A lysine near the C terminus of thiamine biosynthesis protein ThiS, from Thermoprotei, stands out in this binding site, offering a positive charge to the light chain of an antibody Fv.

The target sequence: MVKVIILPNGDEVSIKFSRPVRLINVLKELGFNPEGVVALRGDELITEDDVVSDDDLLKLIKVRSFG

The starting Fv: VH: QVQLVQSGAEVKKPGSSVKVSCKASGGTSSINLYSWVRQAPGQGLEWMGWIDPSKDAFNYAQKFQGRVIITADESSNTAYMELNSLKSEDTAVYYCAKIEDDDDDDDDDDDISAYNIWGQGTMVTVSS VL: DIVLTQTPLSLPVSLGDQASISCRSSQSLVDYYGNTYLHWYLQKPGQSPKLLIYKASNRLSGVPDRFSGSGSGTDFTLKISRVEAEDLGVYFCSQSELYTSATFGAGTKLELK

Computed backbone of the complex, before any changes:
Amino acid sequence: MVKVIILPNGDEVSIKFSRPVRLINVLKELGFNPEGVVALRGDELITEDDVVSDDDLLKLIKVRSFG
Amino acid sequence: QVQLVQSGAEVKKPGSSVKVSCKASGGTSSINLYSWVRQAPGQGLEWMGWIDPSKDAFNYAQKFQGRVIITADESSNTAYMELNSLKSEDTAVYYCAKIEDDDDDDDDDDDISAYNIWGQGTMVTVSS
Amino acid sequence: DIVLTQTPLSLPVSLGDQASISCRSSQSLVDYYGNTYLHWYLQKPGQSPKLLIYKASNRLSGVPDRFSGSGSGTDFTLKISRVEAEDLGVYFCSQSELYTSATFGAGTKLELK
């Protein structure tokens, strides 16, 4: 089970994949635009090509537009 | 259009559990997400969590972590919300809700992103 | 955490009046592409909430033209140009996206003077 923390609001989404997937696929399954988020595995920045394994803890920091 | 029908009202004692069902019927839905929202008497709306069984994904509000279990049976189009260790402050109407796209897949300005389908609500009363 | 603050909490009107309800968010509700995830609901006594306006300004199919939503970033307004009896009830603003939590304002009760 991958746990995805969505910031800044702190939502904790749990999602299961049958196999390791690339980050871009996690984002697509949860309806995130890759250009609209910054992704961390633990405290390390990862990119959309990085492989996400079972039991990974991801943080998705939403990029906001200031008006 | 999809309709959500919930199980009937319940009276519970403190410390017990309740399980409310929510069945989707009356149409087709491309989005399998079920959300639960409650409303205490005379109070506002409080989001509890959601489940998407087609993606094996869920999210619970921090307030209910450890007490709420949201499940779904995709084959019967039914979601369930179980709330454990009931207290008097859990007396509320419990709603299930869905986000339903209202058009075909080729028009992205029709993405609603809001709960547009609601169950009729289930009153749960917790009293000693 | 996102906090939605509605004003006023009670709005007494006469039928035919214009009504205006405000919602302020503690954080911007605009995404990377400029989509704004603020929504408006009406709840009549004894009924479930019903969606009126999604994404700040889009009327749901079947919602009368007298309802309009506007706003940017953190400040949002719902207007009713001519209040009818069927419009009475409690209005909630809300923020949500498909796979996020949801937040609701405390509500604004639209009621007869």

All structures and outcomes here are model predictions, untested in the lab. Numbering runs sequentially along each chain. Each mutant is compared with its parent, the best design so far.

What happens with heavy A57Q and light T100I? Heavy A57 rests against target I15, while light T100 grazes target D11.

Prediction: Binding is greatly impaired, and the model finds no reliable pose. Glutamine may be too long for the alanine's niche, though either substitution could be responsible.

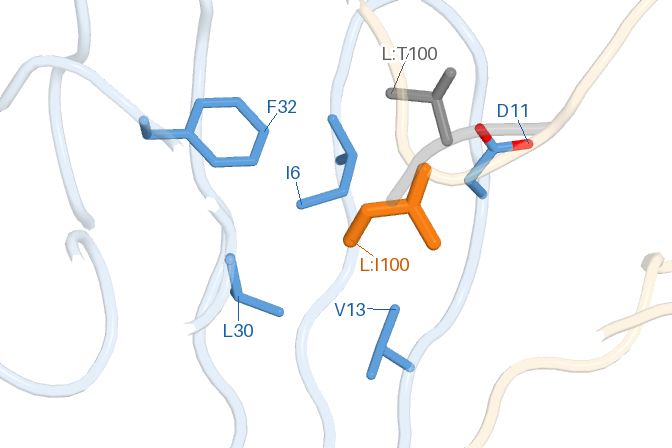
Light T100I near target I6, D11 and F32, with the old side chain gray, the new one orange and target residues blue. Throughout, dashed lines are the polar contacts of just the one model drawn; the text counts only contacts that most of the models share.

How does heavy A57H fare with light Y99F? The alanine touches target I15, and the tyrosine lies against target L30.

Prediction: Affinity is far lower, with no dependable pose. Phenylalanine keeps the tyrosine's ring, so crowding by histidine seems the likelier cause.

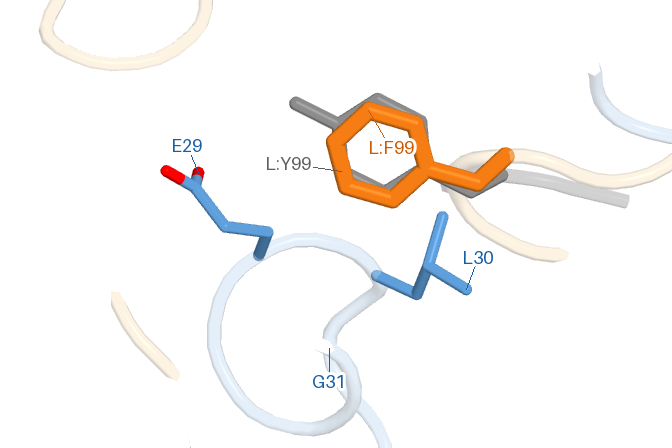
Light Y99F beside target E29 and L30.

What about heavy F58H with light Y33D? Heavy F58 contacts target M1 and S14, forming a backbone hydrogen bond with the latter. Light Y33 hydrogen-bonds to target N33 and E35.

Prediction: Affinity is essentially unchanged, so the parent stays. Histidine preserves the phenylalanine's contacts, while the aspartate has no steady partner. Light D31 gains a salt bridge to target K62 and light Y32 meets target N33, perhaps compensating.

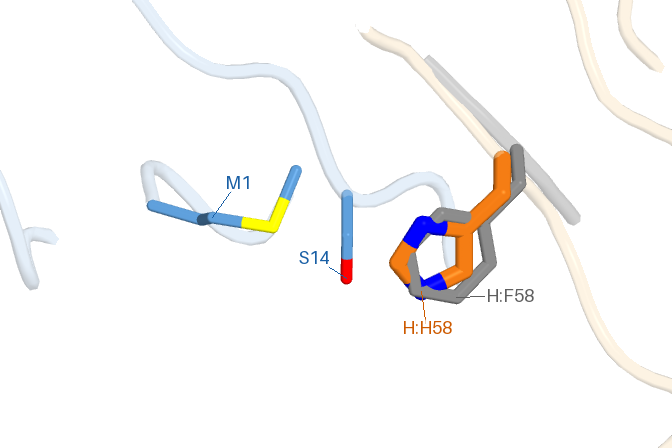
Heavy F58H beside target M1 and S14.

Where does light Q27L/E97T lead? Light Q27 brushes target P8 and R64, and light E97 forms a salt bridge with target K62.

Prediction: This mutant binds more weakly. Leucine settles against target P8 and light Y32 reaches target S65, but threonine makes no lasting contact. The lost charge pair plausibly outweighs those gains.

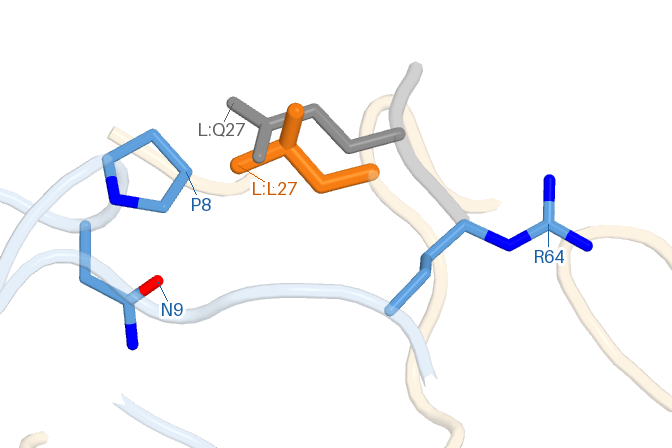
Light Q27L near target P8, N9 and R64.

What does heavy D56E do alone? The aspartate lies against target K16, and their backbones share a hydrogen bond.

Prediction: Binding stays about level, and the parent is retained. Glutamate makes the same contacts, as one might expect when the charge is conserved and the hydrogen bond comes from the main chain.

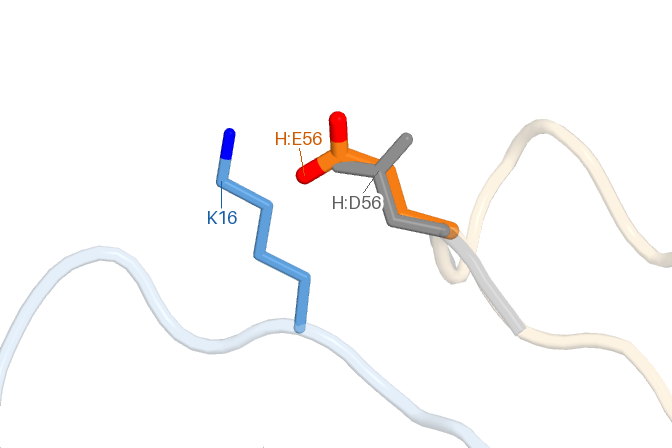
Heavy D56E beside target K16.

And light Y32Q alone? This CDR-L1 tyrosine leans on target E35 and G36.

Prediction: The substitution impairs binding, and the pose becomes uncertain. In this parent, the ring's broad surface may help seat the loop.

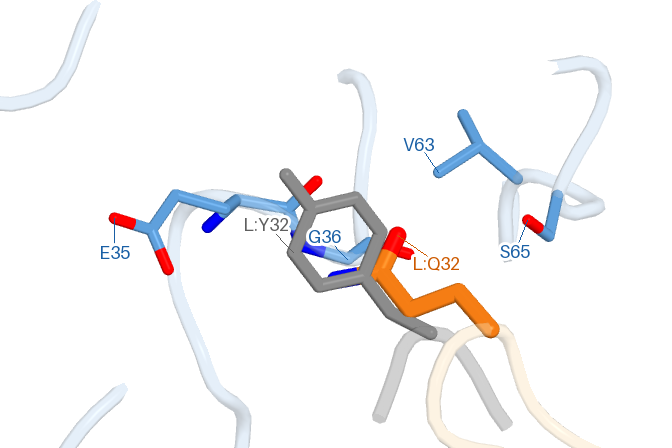
Light Y32Q near target E35, G36 and S65.

How does light Q27F compare? The glutamine makes only glancing contact with target P8 and R64.

Prediction: Affinity is higher, and this mutant becomes the parent. Phenylalanine presses against both residues, and heavy N59 gains a hydrogen bond to target D11. A flat aromatic face suits both a proline ring and an arginine side chain, which probably explains the gain.

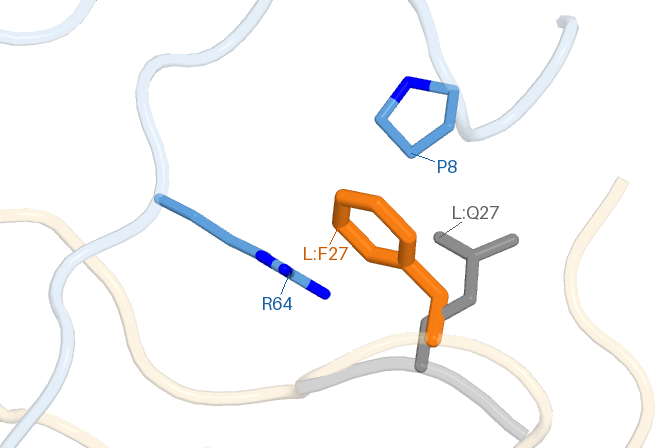
Light Q27F beside target P8 and R64.

What comes of heavy D56E/A114G? Heavy D56 pairs with target K16, while heavy A114, in CDR-H3, has no steady target contact.

Prediction: Binding improves, and both substitutions are carried forward. Glutamate keeps the same contacts, glycine adds none, and light Y32 loses touch with target G36, so the contacts do not explain the gain. Since heavy D56E was neutral in the earlier parent, an indirect effect of glycine is plausible but unproven.

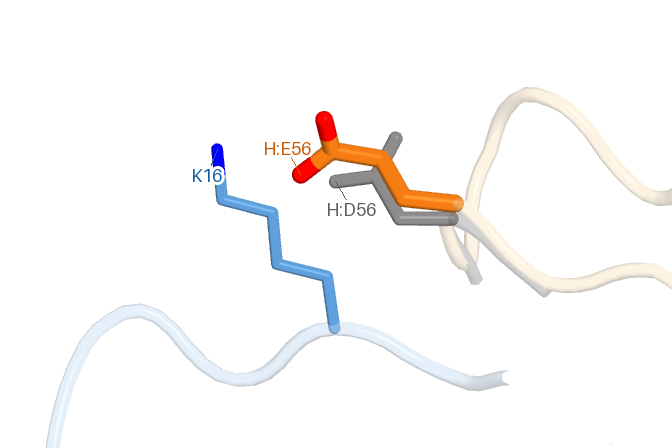
Heavy D56E next to target K16.

What is the effect of light S28R/T100M? The serine has no regular partner, and the threonine skims target I6, N9, D11 and F32.

Prediction: The mutant is inferior by the score. Methionine nestles against target I6, D11 and F32, and light Y32 regains target G36, but the arginine sits near target R64, where like charges may repel. Light D1 and I2 also lose their hold on target P8 and N9, as does heavy N59 on target D11.

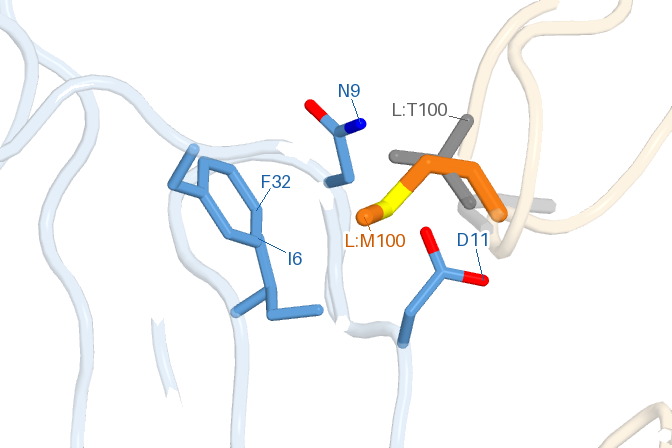
Light T100M among target I6, N9, D11 and F32.

What if heavy I99V accompanies light Y32Q? The isoleucine makes no steady target contact, and the tyrosine now rests on target E35.

Prediction: This mutant binds more tightly and takes over as parent. Glutamine maintains the contact with target E35, valine stays off the interface, and light F27 additionally reaches target K62. Light Y32Q alone was unfavorable earlier, so its effect seems to depend on the surrounding sequence, and neither substitution can take sole credit.

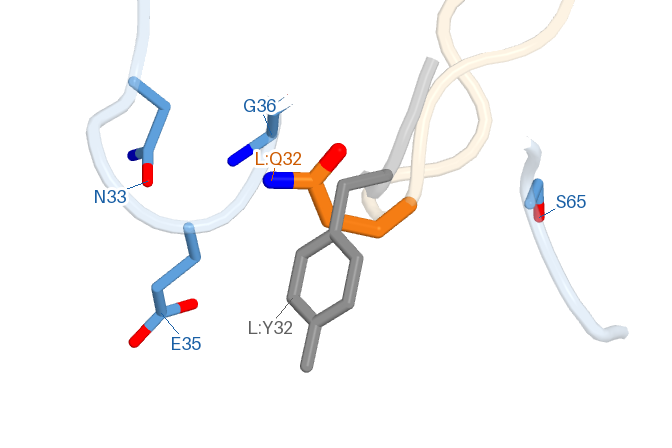
Light Y32Q near target N33, E35 and G36.

How do heavy K55H and light Q32N perform? The lysine forms a salt bridge with target E29, and the glutamine touches target E35.

Prediction: Affinity falls sharply. Histidine touches and hydrogen-bonds to target E29, asparagine bonds to the backbone of target E35, and heavy N59 bonds to target D11. However, the salt bridge is gone and light F27 leaves target K62. Mostly uncharged, histidine is probably a poor stand-in for lysine.

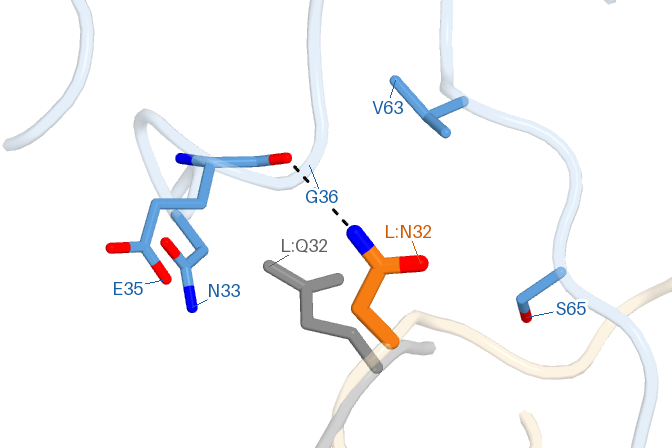
Light Q32N near target N33, E35 and G36.

What follows from heavy A57L/F58L? Heavy A57 meets target I15, and heavy F58 lies along target M1 and S14.

Prediction: Binding is much weaker, with no trustworthy pose. Every larger residue tried at heavy 57 has coincided with this result, suggesting a tight space, although each came with another substitution.

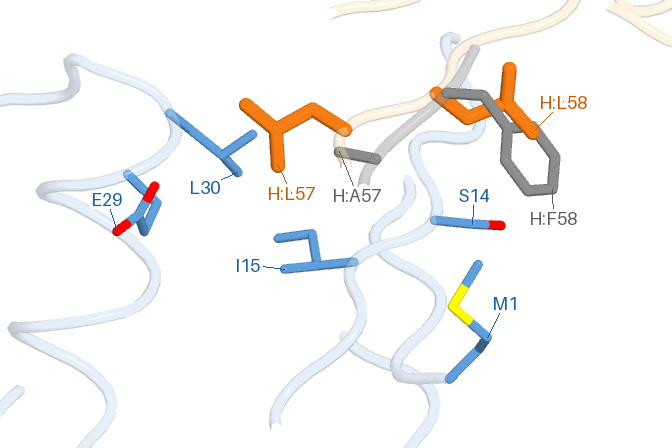
Heavy A57L/F58L near target M1, S14 and I15.

How about heavy F58W with light T100N? The phenylalanine covers target M1 and S14, while the threonine lightly touches target I6, N9, D11 and F32.

Prediction: The mutant is far inferior by the score. Tryptophan keeps the old contacts and adds target K16, and heavy K55 nestles against target E29. Asparagine hydrogen-bonds to target K62, which light F27 no longer touches. These shifts do not readily explain so large a loss.

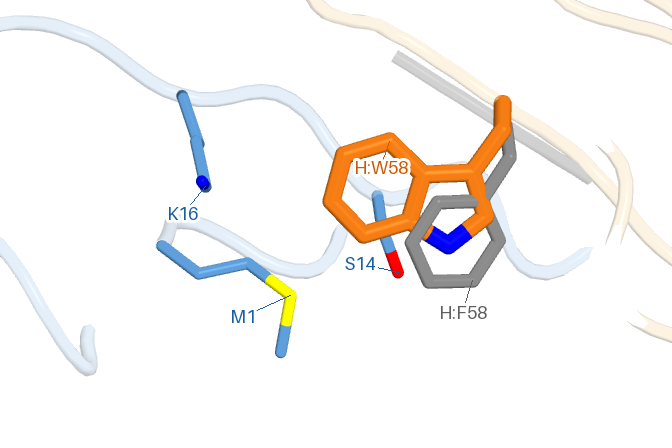
Heavy F58W beside target M1, S14 and K16.

What do heavy W50Q and light F27L bring? The tryptophan sits on target V13, and the phenylalanine spans target P8, K62 and R64.

Prediction: Affinity is much lower, and the model cannot place the Fv with confidence. Losing two aromatic surfaces probably removes substantial packing, though their shares cannot be separated.

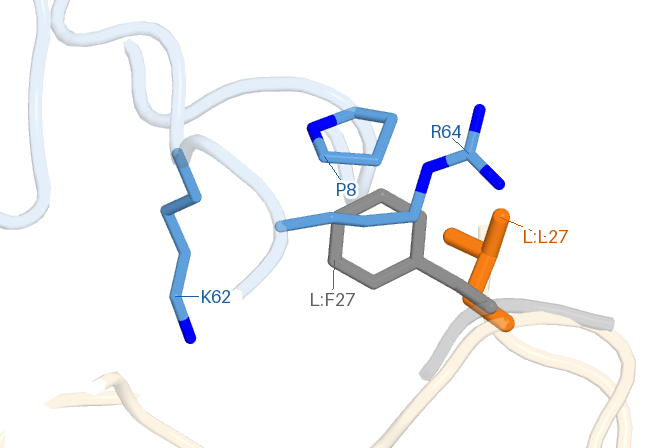
Light F27L near target P8, K62 and R64.

What happens with heavy E56N and light E97S? The heavy glutamate lies against target K16, and the light one pairs with target K62.

Prediction: Binding is severely impaired, and no convincing pose emerges. Both substitutions remove a negative charge near a lysine. The result echoes the light E97T mutant, again suggesting that this salt bridge matters.

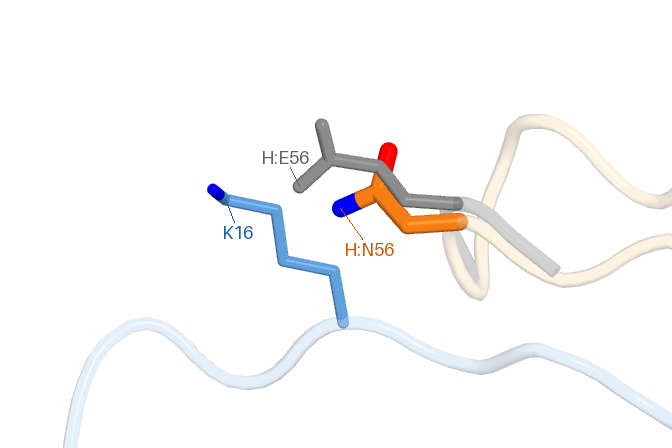
Heavy E56N beside target K16.

How does light V30R/D31S fare? Both original residues only brush target S65.

Prediction: The mutant binds far more weakly. Arginine lies against target S65, the new serine's backbone hydrogen-bonds to it, and heavy N59 bonds to target D11, but light F27 loses target K62. Making this loop more positive near target K62 and R64 may be the problem.

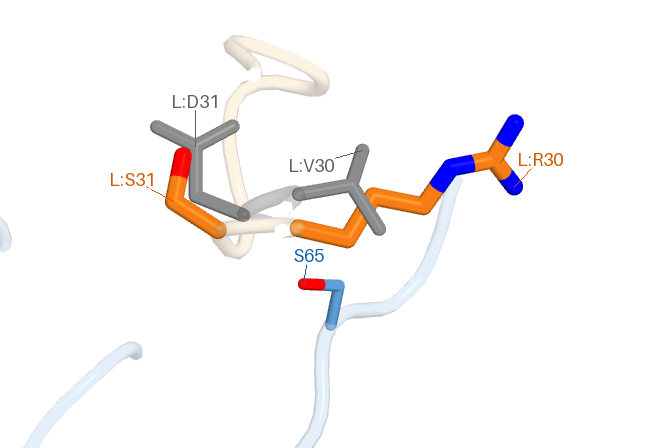
Light V30R/D31S beside target S65.

The best design carries heavy D56E/I99V/A114G and light Q27F/Y32Q. Its predicted affinity is far higher than the starting Fv's, and its interface is modelled with confidence.

Its sequence: VH: QVQLVQSGAEVKKPGSSVKVSCKASGGTSSINLYSWVRQAPGQGLEWMGWIDPSKEAFNYAQKFQGRVIITADESSNTAYMELNSLKSEDTAVYYCAKVEDDDDDDDDDDDISGYNIWGQGTMVTVSS VL: DIVLTQTPLSLPVSLGDQASISCRSSFSLVDQYGNTYLHWYLQKPGQSPKLLIYKASNRLSGVPDRFSGSGSGTDFTLKISRVEAEDLGVYFCSQSELYTSATFGAGTKLELK

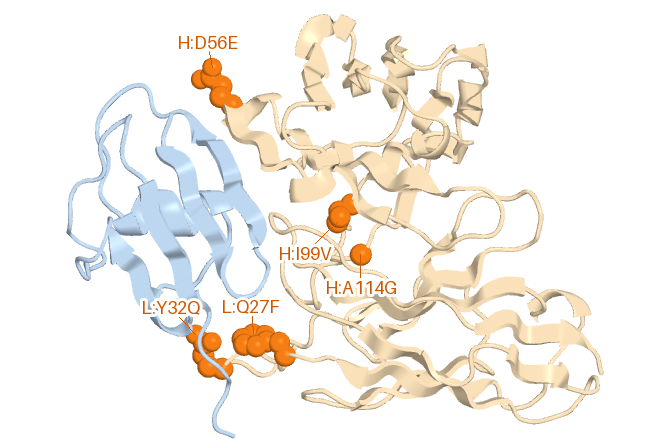
The final complex, with the target pale blue, the Fv pale orange and side chains that differ from the start as orange spheres.

The predictions favor an aromatic ring at light 27 against target P8 and R64, the only gain traced to a single substitution. They also favor complementary charges: glutamate at light 97 for target K62, lysine at heavy 55 for target E29, and either acidic residue at heavy 56 beside target K16.

Along the target strand from V13 to K16, the favored arrangement is tryptophan at heavy 50, a small alanine at heavy 57 and a modest ring at heavy 58, with backbone hydrogen bonds from heavy 56 and 58. Light Y99 covers target L30, light S101 hydrogen-bonds to target D11, and light Q32 and Y33 meet target E35, though those last two positions allow some variation depending on context.

The predictions argue against bulk at heavy 57, added positive charge in CDR-L1 and trading salt bridges for neutral side chains, even when new hydrogen bonds appear. Most of these lessons come from paired substitutions, so they remain inferences.